The target is small ubiquitin-related modifier 1 (SUMO1).

Target sequence: MSDQEAKPSTEDLGDKKEGEYIKLKVIGQDSSEIHFKVKMTTHLKKLKESYCQRQGVPMNSLRFLFEGQRIADNHTPKELGMEEEDVIEVYQEQTGGHSTV

Starting nanobody, numbered sequentially along the chain: QVQLQESGGGLVQPGSSLRLSCAASGFDFDEYAMHWVRQAPGKGPEWVSSIDDFPKFINYATSVKGRFSISRDNPSKTLYLQMNSLRPEDSAVYYCAASEITILGGSTGGFDYRGQGTQVTVSS

All structures and outcomes here come from computation, and none has been measured.

For this binder, E100W+L104W is predicted to hinder binding severely. In the parent, CDR3 residue E100 only grazes target K37, T42 and K46, while L104 rests against target K23 and H35 and pairs its backbone with that of H35. The mutant cannot be placed on the target with confidence. Tryptophan may be too bulky at either site, but the paired edits leave open which, and the starting design remains the parent.

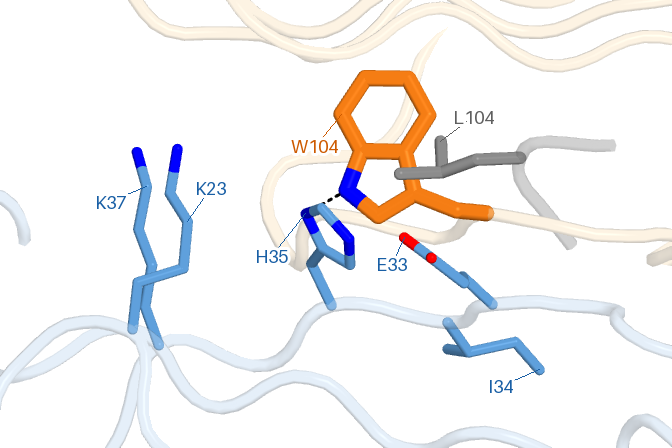
L104W beside target K23, H35 and K37, with the old side chain in gray, the new one in orange and target residues in blue. The close-ups each come from a single predicted structure, whose polar contacts are dashed; a bond that most other predictions lack is treated as absent in the text.

With T102I, the modelled interaction with the target is favoured. This CDR3 position makes a backbone-to-backbone hydrogen bond with K37, on a target strand, both before and after the edit. The changes appear in CDR2: binder D52 trades its salt bridge with target K37 for packing on Y21, which binder F54 leaves, while binder D53 gains a salt bridge to target K39 and binder F57 settles against K37. Isoleucine keeps threonine's strand-friendly branching, and its greater hydrophobicity may suit the aliphatic stem of K37. This mutant becomes the parent.

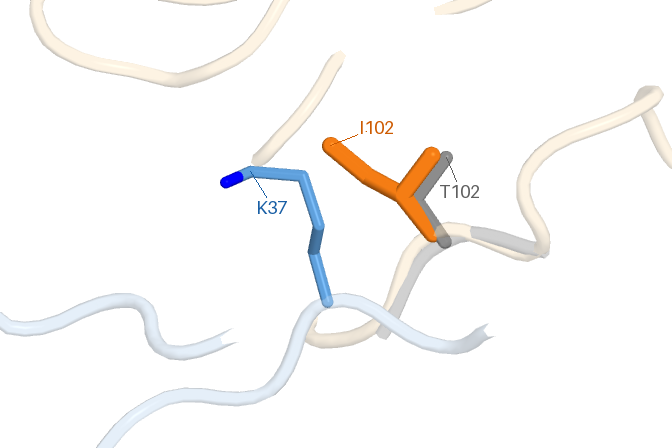
T102I beside target K37.

With D53R+G110L introduced, the predicted affinity holds about steady. In CDR2, arginine keeps the packing on target Y21 but gives up the salt bridge to K39, and binder F54 comes to lie on target E20 and Y21. In CDR3, leucine leans on S50 and Q53 of the target helix, where glycine only brushed Q53. The added packing may offset the lost charge pair, though neither edit is tested alone. Neither is kept.

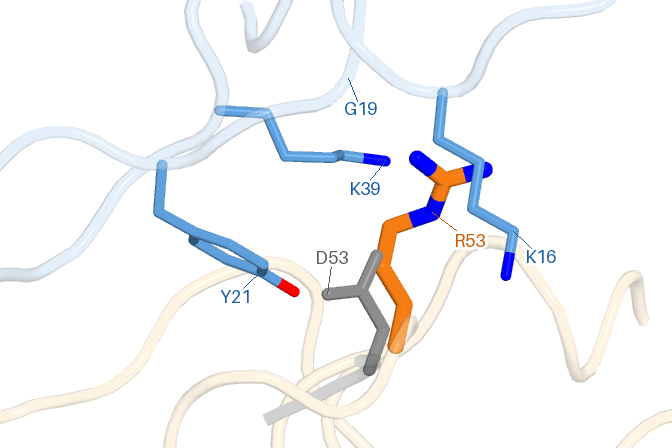
D53R with target K16, G19, Y21 and K39.

Once E31I is made, the binder is expected to hold the target much as before. This CDR1 residue loses its salt bridge to target K39 but retains the backbone hydrogen bond to the same lysine. The charge pair therefore seems to be worth little, perhaps because binder D53 also supplies K39 with an acidic partner. The parent keeps E31.

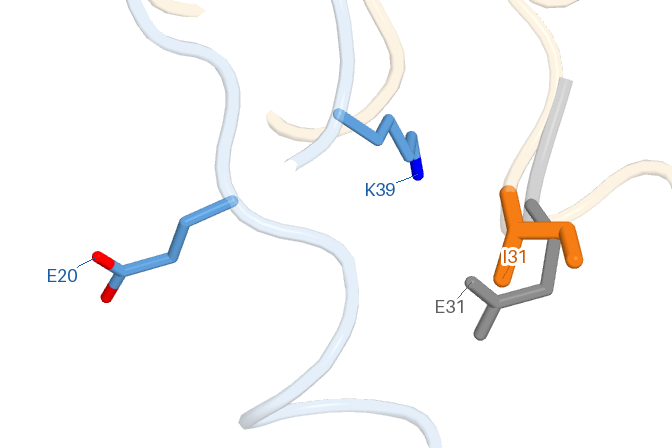
E31I near target E20 and K39.

The computed effect of D53W on binding is negative. Tryptophan lies against target Y21 and K39 but cannot reproduce the aspartate's salt bridge to K39. Around target Y21, binder F54 gains packing, while binder D52 loses its packing and binder E100 its backbone hydrogen bond. A large ring appears to be a poor exchange for a small acid here, possibly because it also displaces its neighbours. The edit is dropped.

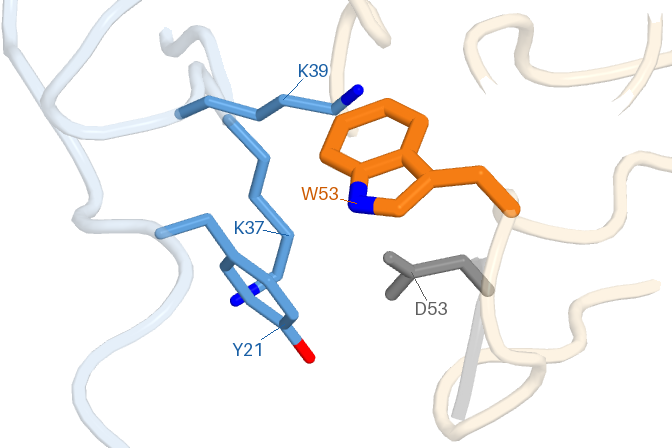
D53W among target Y21, K37 and K39.

In this binder, D53P+I101L is predicted to hinder binding. Proline stays on target Y21 without the salt bridge to K39. In CDR3, leucine keeps the isoleucine's contacts with target F36, V38 and K46 and also reaches L47 and S50, in the groove between strand and helix. The wider contact does not make a better mutant overall. The cost could lie in the lost charge, the proline's restricted backbone or the leucine's different shape, and the parent stands.

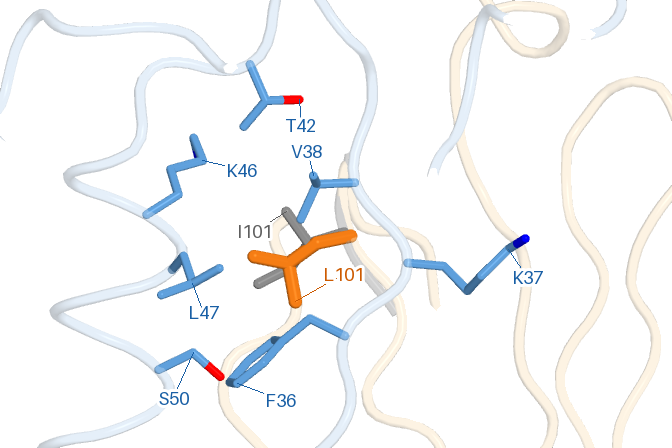
I101L surrounded by target F36, V38, K46, L47 and S50.

Under D53E+I103Y, the modelled interaction is strongly disfavoured. Glutamate preserves the packing on target Y21 and the salt bridge to K39, and adds a hydrogen bond to Y21. Tyrosine, like the CDR3 isoleucine it replaces, touches target F36 and R54, and it extends to I34. These contacts do not explain the decline. A larger, hydroxyl-bearing ring might fit the hydrophobic groove badly, but its effect cannot be separated from that of the longer acid. Both edits are discarded.

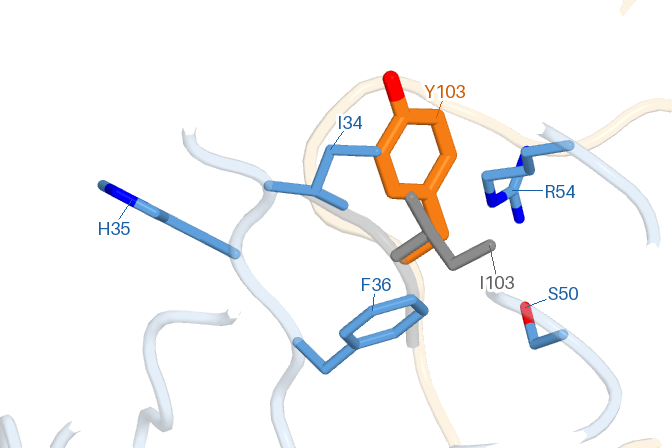
I103Y with target I34, F36, S50 and R54.

With G106P introduced, the computed affinity falls. The backbone hydrogen bond from this CDR3 position to target R54 survives. Farther away, binder E31 and E100 lose their backbone hydrogen bonds to target K39 and Y21 respectively, while binder D53 gains a hydrogen bond to Y21. Proline may force an awkward shape on this part of the loop, although the local contacts show no such cost. The parent retains G106.

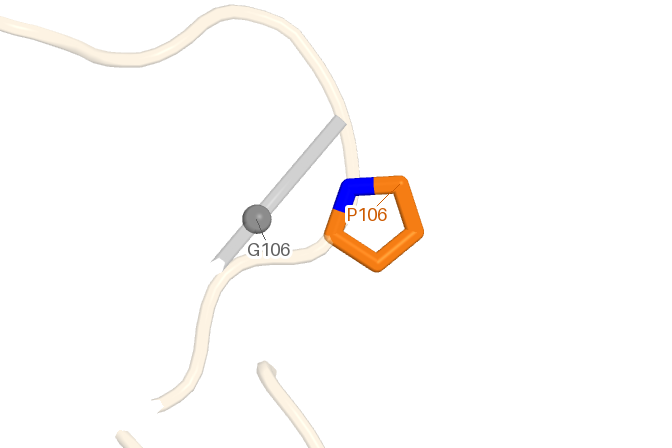
G106P, with no target residue near enough to be drawn.

Once L104N+G106Y is made, the binder is expected to hold the target far more loosely. In the parent, L104 lies across target K23, H35 and K37 and pairs with the H35 backbone, while G106 hydrogen-bonds to target R54. The mutant yields no reliable binding geometry to compare. Asparagine removes hydrophobic surface from the strand contact and tyrosine adds bulk at a flexible point in the loop, so either could be responsible. Neither goes forward.

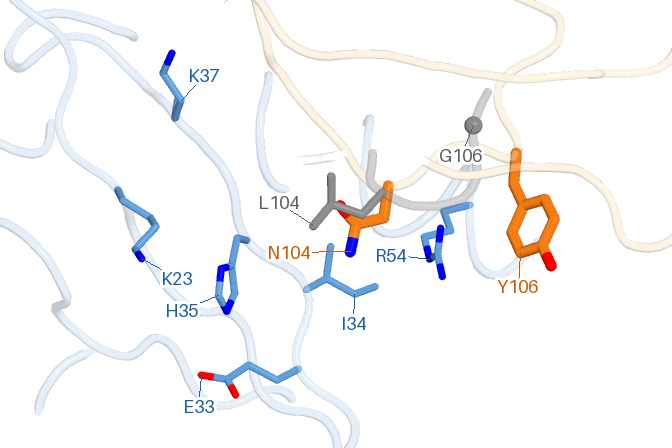
L104N+G106Y with target K23, H35, K37 and R54.

The predicted effect of D52N+I103F on binding is strongly negative. The parent sets D52 against target Y21 and I103 against target F36 and R54, whereas the mutant's placement is too uncertain to read contacts from. An aromatic residue at binder position 103 again accompanies a large loss, which suggests limited room in the groove. However, removing the charge from D52 may also contribute. The parent is unchanged.

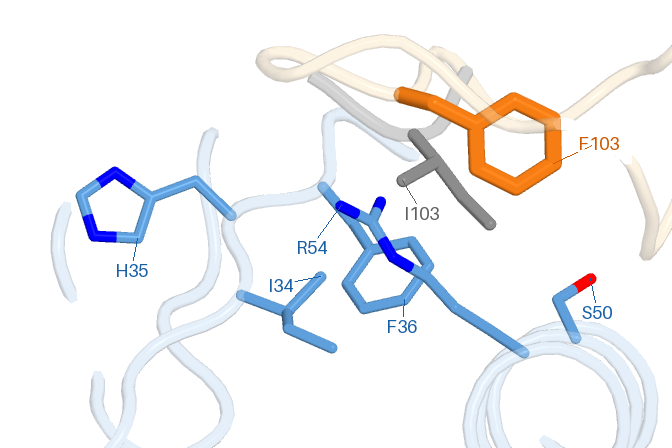
I103F beside target I34, F36, S50 and R54.

For this binder, I102E greatly hinders modelled binding. The backbone pairing with target K37 persists, and glutamate even adds a salt bridge to that lysine. Binder I101 gains contact with target L47, but binder F57 comes off K37 and binder E100 loses its backbone hydrogen bond to target Y21. Since isoleucine outperforms both threonine and glutamate, this site seems to reward nonpolar cover of the lysine's stem more than a match for its charge. I102 stays.

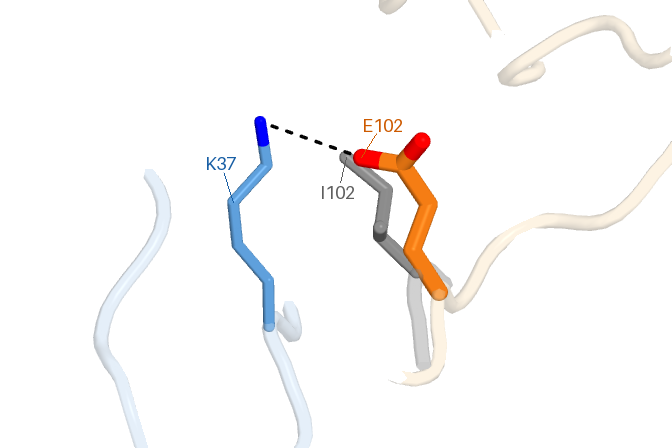
I102E next to target K37.

With K56Y, interaction with the target is predicted to be disfavoured. Neither lysine nor tyrosine makes a lasting contact with the target from this CDR2 position. At target Y21, a hydrogen bond from binder D53 appears and the backbone hydrogen bond from binder E100 disappears. That exchange offers no clear explanation, and an indirect effect on loop shape is only a possibility. The edit is not retained.

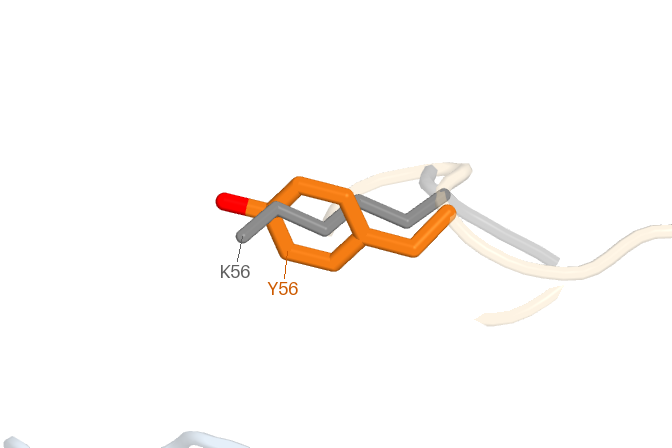
K56Y, with the old binder laid onto the new pose and no target residue close enough to draw.

With P55G+G105P introduced, the predicted affinity rises. Neither position, in CDR2 and CDR3 respectively, touches the target consistently before or after. Binder D53 gains packing against target K39, while the backbone hydrogen bonds from binder E100 to target Y21 and from binder G106 to target R54 are lost. The benefit may be conformational, with glycine relaxing CDR2 or proline steadying CDR3 just past its strand pairing, but neither edit can be credited alone. Both pass into the new parent.

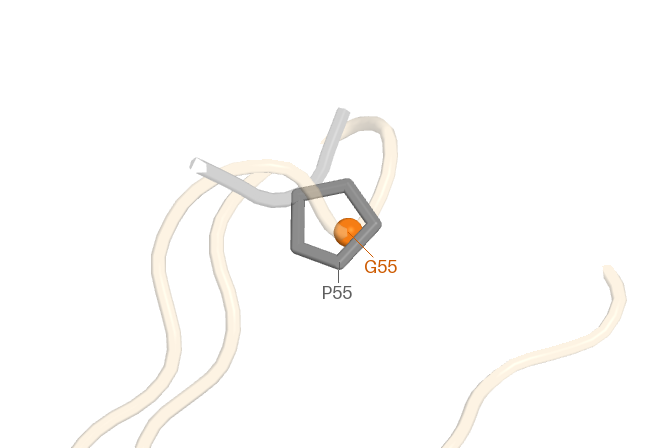
P55G, with no target residue within drawing range.

Once G109V is made, the binder is expected to hold the target more tightly. The CDR3 glycine hardly reaches target Q53, whereas valine sits against both Q53 and R54 on the helix. A compact hydrophobic side chain plausibly covers the aliphatic portions of these long polar residues. The gain comes despite the loss of the backbone hydrogen bond from binder E31 to target K39, and this mutant becomes the parent.

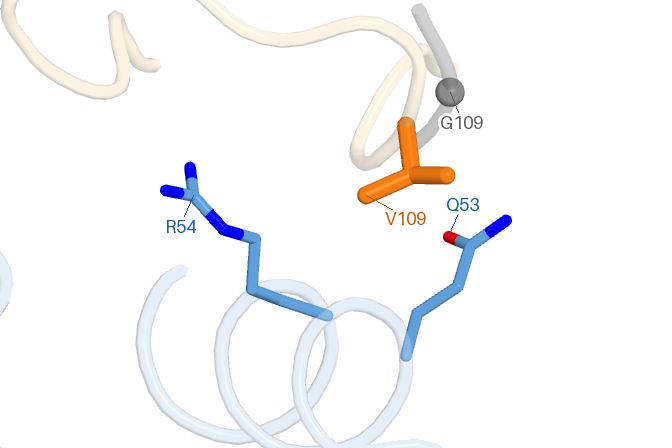
G109V beside target Q53 and R54.

The computed effect of I101Q on binding is strongly negative. In the parent, I101 nestles among target F36, V38, K46 and S50, between strand and helix. With glutamine there, no dependable complex emerges. The likely reason is that a polar amide is costly to bury against phenylalanine and valine side chains, which offer it no hydrogen-bond partners. The parent keeps I101.

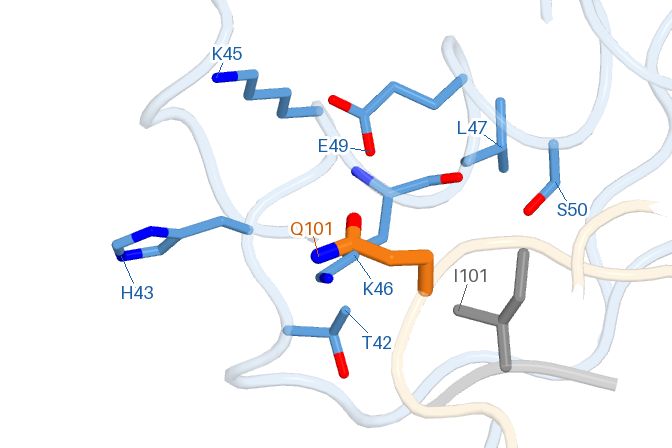
I101Q laid onto the parent's pose, near target T42, K46, L47 and S50.

In this binder, D52W is predicted to hinder binding. Aspartate rests on target Y21, while tryptophan leaves it and merely skims K37. Binder D53 also loses its salt bridge to target K39, and binder F57 its packing on K37. Binder E31 regains its backbone hydrogen bond to K39 and binder I103 its contact with target R54, but these apparently do not compensate. The large ring probably unsettles the fit of CDR2, and the edit is dropped.

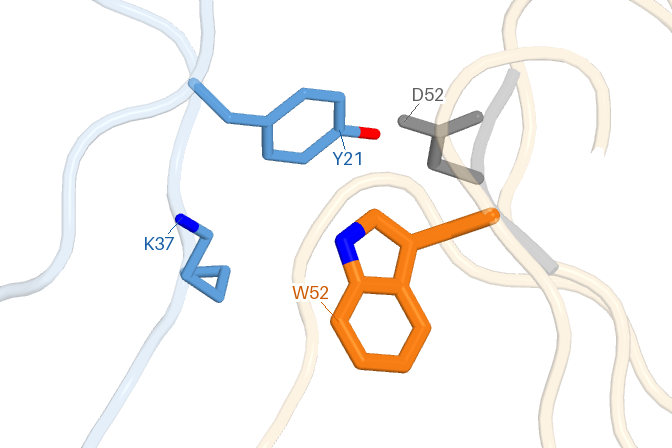
D52W near target Y21 and K37.

The best design carries T102I+P55G+G105P+G109V. It is predicted to bind far better than the starting nanobody, and its interface is modelled with confidence.

Final sequence: QVQLQESGGGLVQPGSSLRLSCAASGFDFDEYAMHWVRQAPGKGPEWVSSIDDFGKFINYATSVKGRFSISRDNPSKTLYLQMNSLRPEDSAVYYCAASEIIILPGSTVGFDYRGQGTQVTVSS

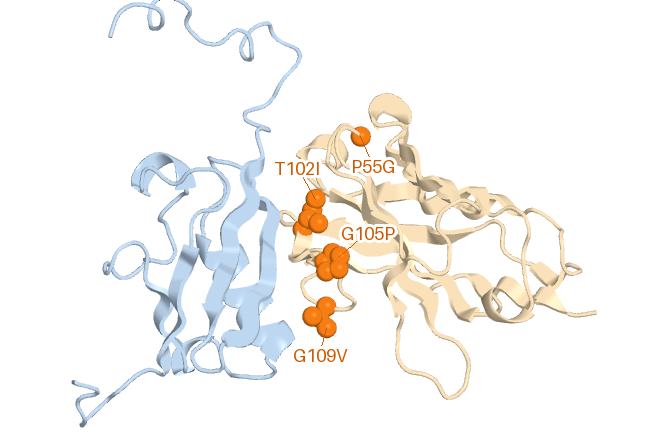
The whole final complex, with the target in pale blue, the binder in pale orange and the side chains that differ from the start as orange spheres.

The predictions favour a binder whose CDR3 lays a run of aliphatic residues along the target's strand and into the groove beside its helix. Binder I102 and L104 pair their backbones with target K37 and H35, and their side chains cover target Y21, K23, H35 and K37. Binder I101 and I103 face the groove around target F36 and S50. Single edits support isoleucine over the polar alternatives tried at 101 and 102, and valine over glycine at 109, against target Q53 and R54. The case for I103 and L104 rests on their contacts and on paired edits.

Around this core, the favoured design meets target lysines with acids: binder E31 and D53 pair with K39, and binder E100 and D112 with K46, although the charge on E31 appears dispensable. In CDR2, the small side chains of D52 and D53 sit on target Y21, and F57 covers target K37. Loop positions away from the interface matter too, since G55 and P105 help as a pair and tyrosine at 56 hurts.

The predictions argue against glutamine at binder position 101, glutamate at 102 despite its salt bridge, tryptophan at 52 or 53, and proline at 106. With less certainty, they also argue against aromatic residues at 103 and against replacing L104 with something much larger or more polar. Extra contacts alone are an unreliable guide on this target, where the clearest predicted gains come from compact hydrophobic side chains that leave the backbone pairing intact.